# Fitting a nanobody to an aromatic, acidic surface

How do you grip a surface that mixes aromatic rings with charged groups? The rings offer nonpolar area to cover, but a charge covered along with them needs a partner to replace the water it loses. That is the problem posed by our target, a MoaF-like domain-containing protein from Flammeovirgaceae, whose site is mostly strands rich in tyrosine and glutamate.

Here is the target: MNKKDLAGKTLVYAYDNGESYQLDFEEKLVKWTCIAGSAKGYSGTEIYDFAEVAPDILFVSWLEKSREVVSAVFNLNTMKVFCSYVYEMEKHQWEGKIISFSGR

And here is the starting nanobody: QVQLQESGGGLVQPGGSLRLSCAASGSTSIFFAMGWYRQDPGKGRELVALITIDGSTKYAGSVKGRFTISRDNAKNTVYLEMSSLKPEDTAVYYCNAKKTHRKIDGSEFWGQGTQVTVSS

In silico complex, binder last:
Amino acid sequence: MNKKDLAGKTLVYAYDNGESYQLDFEEKLVKWTCIAGSAKGYSGTEIYDFAEVAPDILFVSWLEKSREVVSAVFNLNTMKVFCSYVYEMEKHQWEGKIISFSGR
Amino acid sequence: QVQLQESGGGLVQPGGSLRLSCAASGSTSIFFAMGWYRQDPGKGRELVALITIDGSTKYAGSVKGRFTISRDNAKNTVYLEMSSLKPEDTAVYYCNAKKTHRKIDGSEFWGQGTQVTVSS
């Protein structure tokens, strides 16, 4: 799987902290939307990097306009997400579950 | 230490205008979102308007078309232009700022509030 294969797909996931997100992939851009939690309804569009690091294990990363660095692993075999997030020189890590991965 | 400094509140007659300002200090990062909430005594705090770092805005239905939110990212400052003010706009207005859309402790800040009173 490459970025062309990812284009048109939508990924929905929820972190254990109660916040949930939707990612809408294009070939070069990803739109993230907060769909549950205190930031519900906020969204952004970012240039992303992608690798399928093993079968059905997706590594996605981007830099947000606020200079926040996001790195996430989506394991479609276990339906788990792991996210590393860097803001103001501090690292944060969350885990959660994948709700859906669908496209076209 | 992030601090929010509000200004521009006061007493105004119905139909009048006010401009609220809120300047953030103590952070070198541009805030993901800044906005205004208001509260009457004995009631919960309600959203008035918010603006995100990319300029997207949301307004409470009761103020849409009368209030305009804007921000200056270089100054970490948010503004609320209030026009056609009504007695029901009387409230304490609170500035709110979020460093990130992520749930991180210590990433949301509130001002002390500024009183807006619309009365003859």
């Amino acid at each position: 799987m490459n970025k062309k294969d990812l284009a048109g797909k939508t990924l929905v996931y929820a972190y254990d902290n109660g916040e949930s997100y939707q990612l809408d992939f294009e070939e070069k851009l990803v739109k993230w939307t907060c769909i549950a939690g205190s930031a519900k309804g906020y969204s952004g569009t970012e240039i992303y990097d992608f690798a399928e690091v093993a079968p059905d294990i997706l590594f996605v990363s981007w830099l947000e306009k606020s200079r926040e660095v996001v790195s996430a692993v989506f394991n479609l075999n276990t339906m788990k997400v792991f996210c590393s997030y860097v803001y103001e020189m501090e690292k944060h890590q969350w885990e959660g579950k994948i709700i859906s991965f669908s496209g076209r | 230490q992030v601090q929010l400094q509000e200004s521009g509140g006061g007493l105004v007659q119905p139909g009048g205008s006010l401009r609220l300002s809120c300047a953030a200090s103590g952070s070198t990062s541009i805030f993901f979102a800044m906005g205004w909430y208001r509260q009457d005594p004995g009631k919960g705090r309600e959203l008035v308007a918010l603006i995100t770092i990319d300029g997207s805005t949301k307004y409470a239905g009761s103020v849409k078309g009368r209030f305009t939110i804007s921000r200056d990212n270089a100054k970490n400052t948010v503004y609320l232009e209030m026009s056609s003010l009504k007695p029901e706009d009387t409230a304490v207005y609170y500035c709110n700022a979020k460093k990130t859309h992520r749930k991180i402790d210590g990433s949301e800040f509130w001002g002390q509030g500024t009183q807006v009173t619309v009365s003859s």

Every structure and change in binding you will meet is computed, not measured. Numbering runs sequentially along each chain, with no antibody scheme, and I label the target's residues as such.

## 1. L50S/K103M

We begin with L50, in CDR2, resting against target Y42. K103, in CDR3, hydrogen-bonds to the backbone of target N17 and lies along target E19.

The predicted effect on target engagement is an improvement over the start, so we keep both substitutions. S50 hydrogen-bonds to target Y42. M103 gives up target N17 but retains the backbone hydrogen bond to target E19. Next door, R102 gains a salt bridge to that glutamate and contact with target Y15. Perhaps removing the lysine lets the arginine take up the charge.

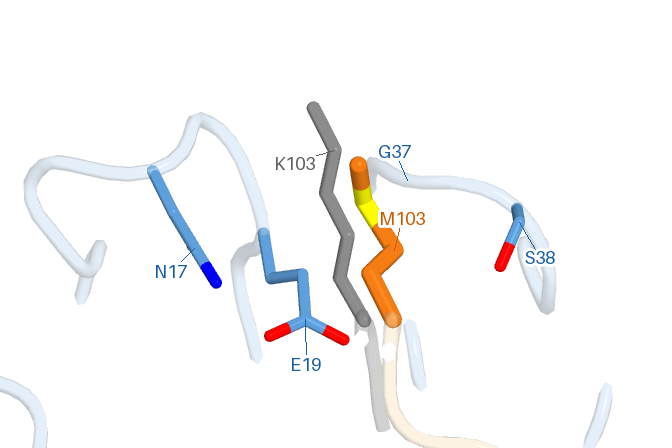
K103M near target N17, E19, G37 and S38, with the old side chain gray, the new one orange and target residues blue. Dashes in these pictures mark polar contacts in a single prediction; a bond that most other predictions lack is treated as absent in the text.

## 2. S50A/D54E

S50 has its hydrogen bond to target Y42, while D54, also in CDR2, only grazes target G44.

Predicted binding is better than that of the best design so far, and both substitutions stay. A50 sits against the tyrosine, so that hydrogen bond seems dispensable. E54 reaches target G44, the backbone of target T45 and a salt bridge with target K65. The extra methylene plausibly pays off, despite nearby target E46.

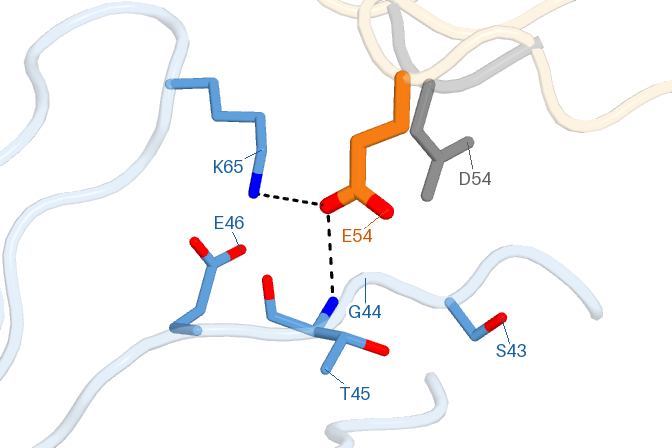
D54E beside target G44, T45, E46 and K65.

## 3. A33L/T52S

A33 in CDR1 and T52 in CDR2 both touch target Y42.

The model suggests this pair leaves the nanobody binding about as tightly, and we do not adopt it. Both new residues still touch the tyrosine. Elsewhere, S29 and T100 gain hydrogen bonds while E54 and R102 lose contacts, which may cancel out.

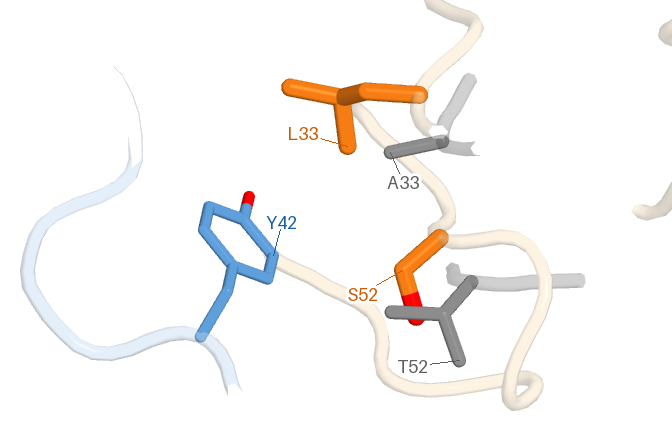
A33L and T52S around target Y42.

## 4. K99Y/I104Q

In CDR3, K99 touches target Y87 and forms a salt bridge with target E88. I104 nestles among target Y85, Y87, H92 and W94.

What this does to predicted binding is weaken it greatly. Y99 keeps the contacts without the salt bridge. Q104 hydrogen-bonds to target Y85 and H92 but leaves target W94, and T100 loses its bond to target Y85. An amide may be a poor trade for hydrocarbon among these rings, though either substitution could be responsible.

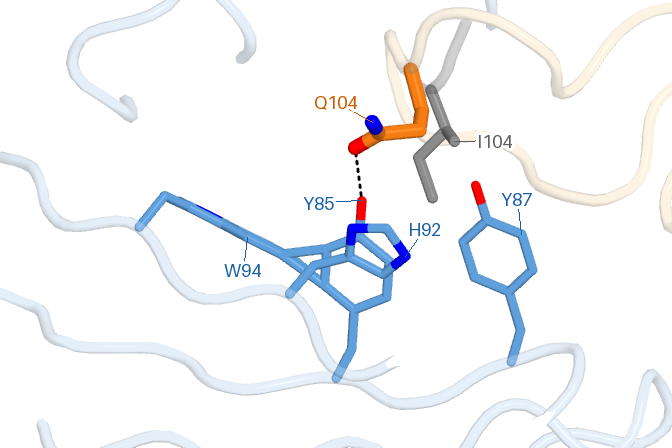
I104Q among target Y85, Y87, H92 and W94.

## 5. S29K/K99A

S29, in CDR1, just brushes target E88, the salt-bridge partner of K99.

The computed effect on engagement is an improvement, and we carry both forward. K29 forms a salt bridge with target E68 and a hydrogen bond to the backbone of target S66. A99 still touches target Y87. The lysine may simply be better placed in CDR1, and the pairing with target E88 appears expendable.

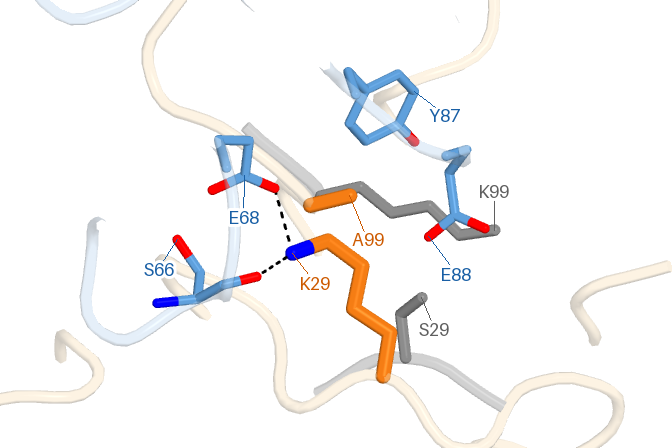
S29K and K99A with target S66, E68, Y87 and E88.

## 6. K29S/H101P

K29 holds target S66 and E68. H101, in CDR3, lies against target Y21, W32 and E64, hydrogen-bonding to the tyrosine and the glutamate.

Predicted binding is far worse than for the best design so far. S29 turns to target E88. P101 keeps target W32 and bonds through its backbone to target S38, but loses target Y21 and E64, while R102 loses its salt bridge. Proline has neither a backbone NH nor a polar ring, which probably compounds the loss of the lysine.

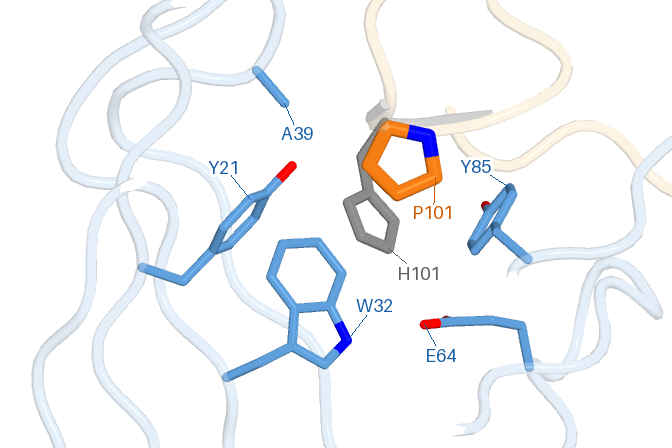
H101P near target Y21, W32 and E64.

## 7. H101L/R102F

Now take H101 together with R102, which spans target Y15, Y21, Y85 and W94 and pairs with target E19.

In all likelihood, by the model, this leaves the nanobody binding far less tightly. No reliable complex emerges, so we have no contacts to read. My inference is that nonpolar side chains cannot satisfy the glutamates among these rings.

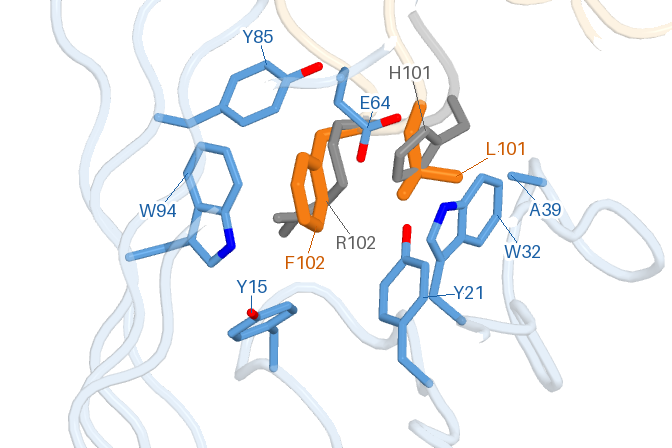
H101L and R102F with target Y15, Y21, W32, E64, Y85 and W94.

## 8. I53L/R102L

I53, in CDR2, leans on target K65 and S66, and R102 occupies its aromatic niche.

The pair is predicted to weaken binding sharply. L53 keeps the same partners. L102 touches only target E68 and Y85, abandoning the other rings and the salt bridge, so it is the likelier cause.

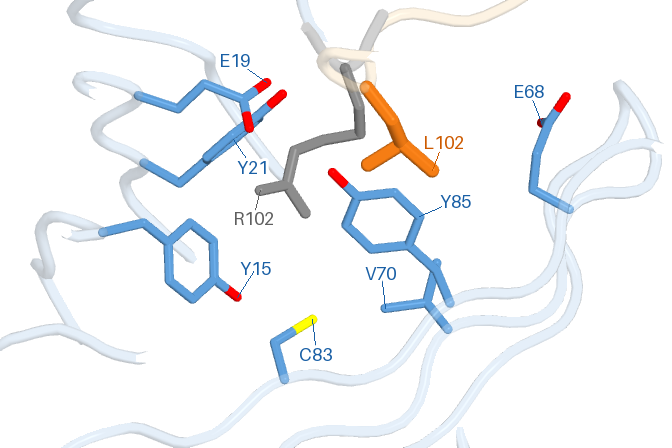
R102L near target Y15, E19, Y21, E68 and Y85.

## 9. T100I/I104E

T100, in CDR3, touches target E68 and Y87 and hydrogen-bonds to target Y85, one of the rings around I104.

The modelled effect on engagement is a large reduction. The nanobody shifts: I100 moves to target Y21 and W32, E104 scarcely reaches target H92, and K29 and E54 lose hydrogen bonds. Removing a hydroxyl and putting a charge among rings could each unseat the loop.

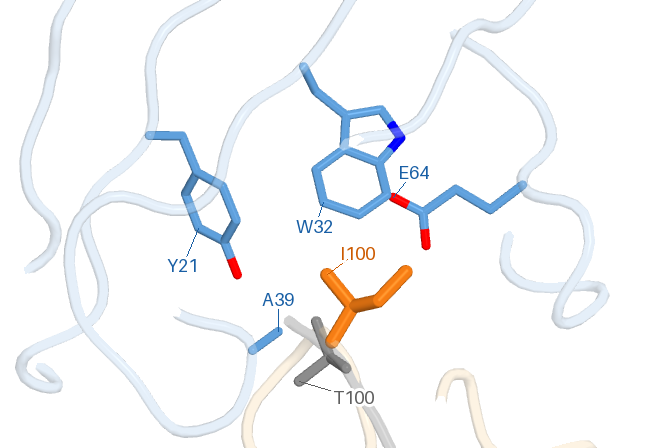
T100I with target Y21, W32, A39 and E64, the old binder overlaid on the new pose.

## 10. A33M/R102Y

A33 is now only marginally in contact with target Y42, while R102 engages both rings and charge.

Computed binding is far worse than for the best design so far. M33 reaches the tyrosine. Y102 retains most of the arginine's neighbours, but not target Y15 or the salt bridge. That suggests filling this niche is not enough without the positive charge.

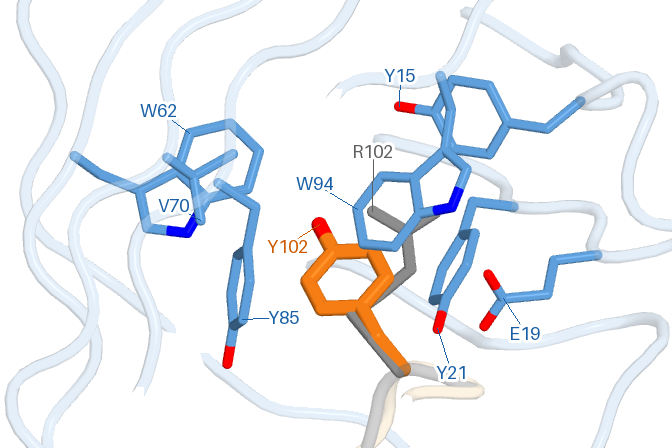
R102Y among target Y15, E19, Y21, Y85 and W94.

## 11. I53R/A99I

I53 lies against target K65 and S66, and A99 against target Y87.

These substitutions are expected to leave the nanobody binding much less tightly. I99 keeps its contact, and R53 gains a hydrogen bond to target S66 and a salt bridge with target E68. But E54 loses its links to target G44, T45 and K65. A new salt bridge may cost more than it earns when it disturbs a neighbour.

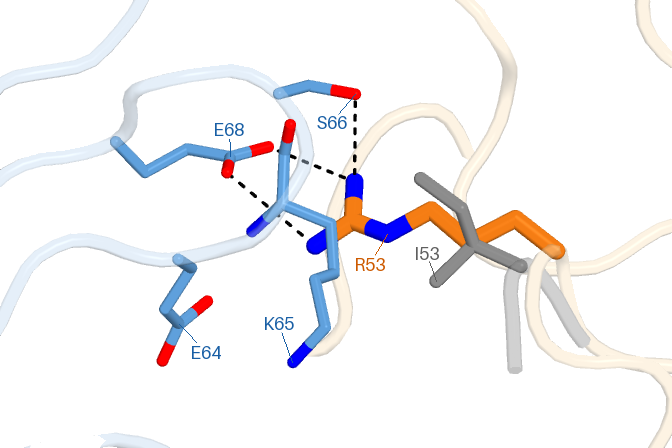
I53R beside target E64, K65, S66 and E68.

## 12. R102N/S107G

R102 pairs with target E19, and S107, further along CDR3, touches target Y87.

What this does to modelled binding is weaken it severely, and the model cannot settle on a complex. Asparagine lacks arginine's reach and charge, and glycine may loosen the loop.

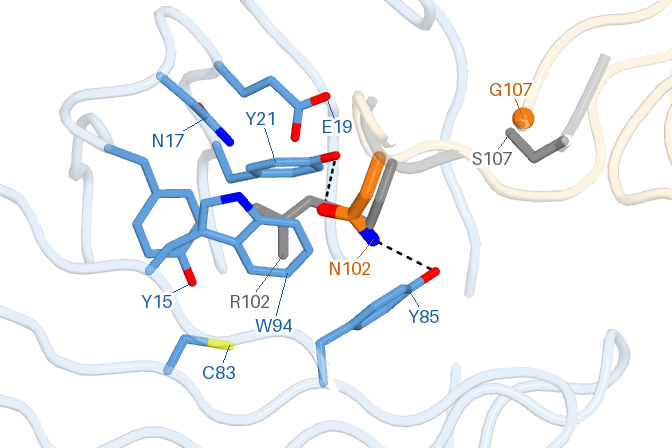
R102N and S107G with target Y15, E19, Y21, Y85 and W94.

## 13. T52L/F109H

T52 rests on target Y42, whereas F109, in CDR3, has no consistent target contact.

The predicted effect on engagement is a reduction. L52 still meets the tyrosine, and H109 stays off the interface. E54 loses target G44 and T45, although it also escapes target E46. The bulkier leucine may displace CDR2.

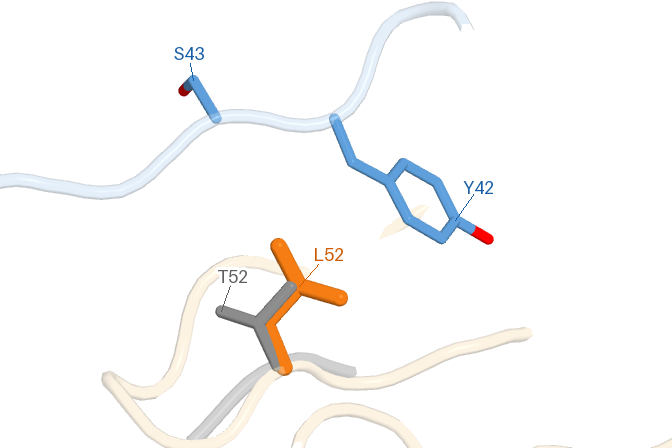
T52L next to target Y42 and S43.

## 14. F32M/I104M

F32, in CDR1, sits against target W32 and Y42, and I104 fills its own cluster of rings.

Predicted binding is far worse than for the best design so far, with no dependable placement on the target. Methionine is hydrophobic too, so shape and rigidity probably matter at one or both positions.

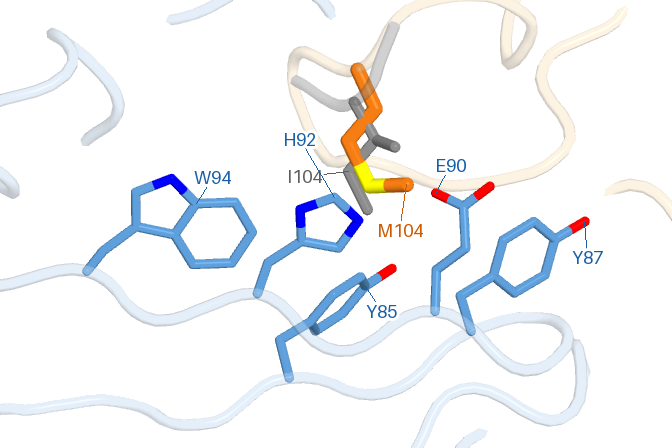
I104M among target Y85, Y87, H92 and W94.

## 15. I30L/F32D

I30, in CDR1, skims target S66, and F32 covers target W32 and Y42.

The calculation suggests this leaves the nanobody binding far less tightly. The complex is too uncertain to interpret, but replacing an aromatic ring with a small carboxylate seems the more disruptive change.

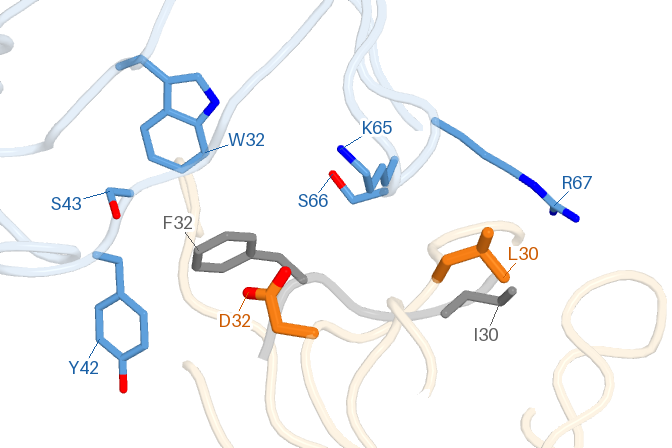
I30L and F32D near target W32, Y42 and S66.

## 16. I30D/E54T

I30 makes that glancing contact, while E54 engages target G44, T45 and K65.

The pair is computed to weaken binding greatly. D30 remains peripheral. T54 touches target K65 but has neither the salt bridge nor the bond to target T45, consistent with a need for glutamate's length and charge.

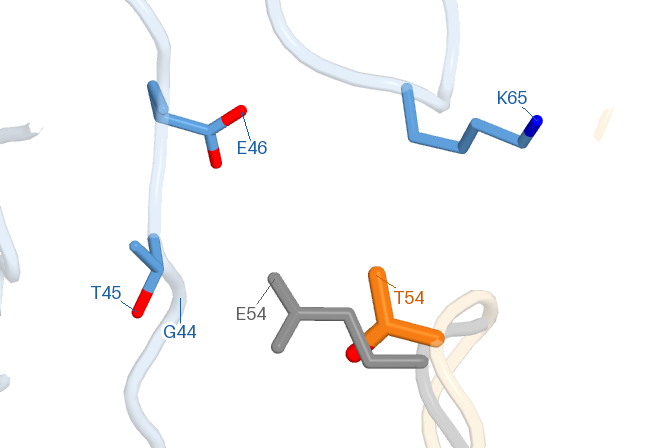
E54T beside target G44, T45, E46 and K65.

## 17. T100A/I104Y

T100 hydrogen-bonds to target Y85, and I104 touches that ring along with target Y87, H92 and W94.

The predicted effect on engagement is a large reduction. A100 cannot make the hydrogen bond, Y104 misses target Y87, and K29 loses both its partners. A poorer fit in CDR3 may therefore be felt as far away as CDR1.

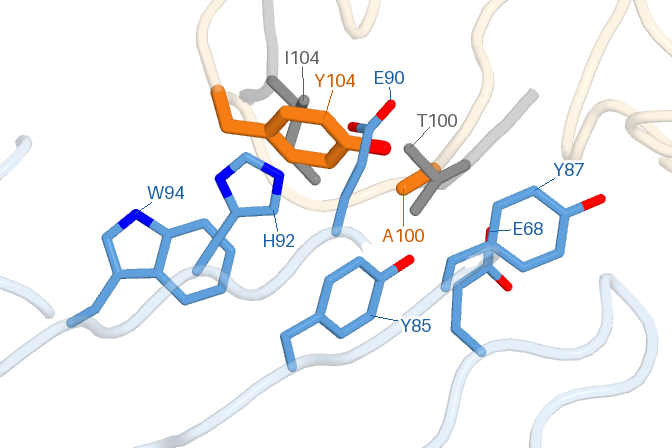
T100A and I104Y with target E68, Y85, Y87, H92 and W94.

## What this target wants

The best overall is design 5, carrying S29K/L50A/D54E/K99A/K103M. It has a confidently modelled interface and is predicted to bind far better than the start.

Here is its sequence: QVQLQESGGGLVQPGGSLRLSCAASGSTKIFFAMGWYRQDPGKGRELVAAITIEGSTKYAGSVKGRFTISRDNAKNTVYLEMSSLKPEDTAVYYCNAKATHRMIDGSEFWGQGTQVTVSS

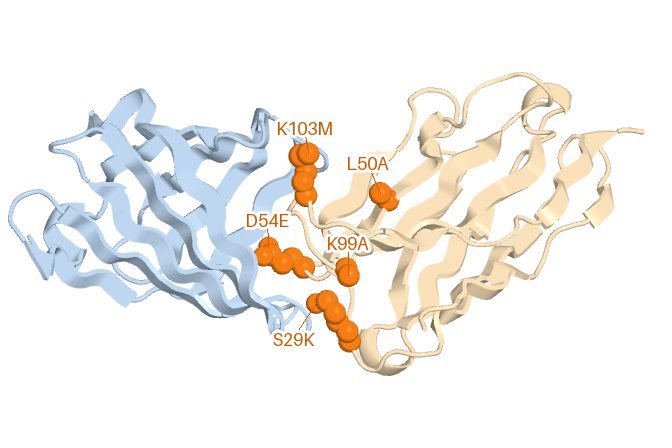
The final complex, with the target pale blue, the binder pale orange and side chains that differ from the start as orange spheres.

Substitutions always came in pairs, so each position's role is an inference. The predictions favor a CDR3 core matched to both rings and polar groups: T100 bonding to target Y85, H101 to target Y21 and E64, R102 pairing with target E19 among aromatics, and a branched, nonpolar I104 against target Y85, Y87, H92 and W94.

Around that core, they favor an aromatic F32 on target W32 and Y42, small side chains at binder positions 50, 52 and 99, and uncharged I53 and M103. Long charged residues suit the edges, with K29 reaching target E68 and E54 reaching target K65.

They disfavor removing the charge of R102, stripping the polar groups from T100 or H101, reshaping F32 or I104, and adding bulk in CDR2 that pulls E54 from its partners.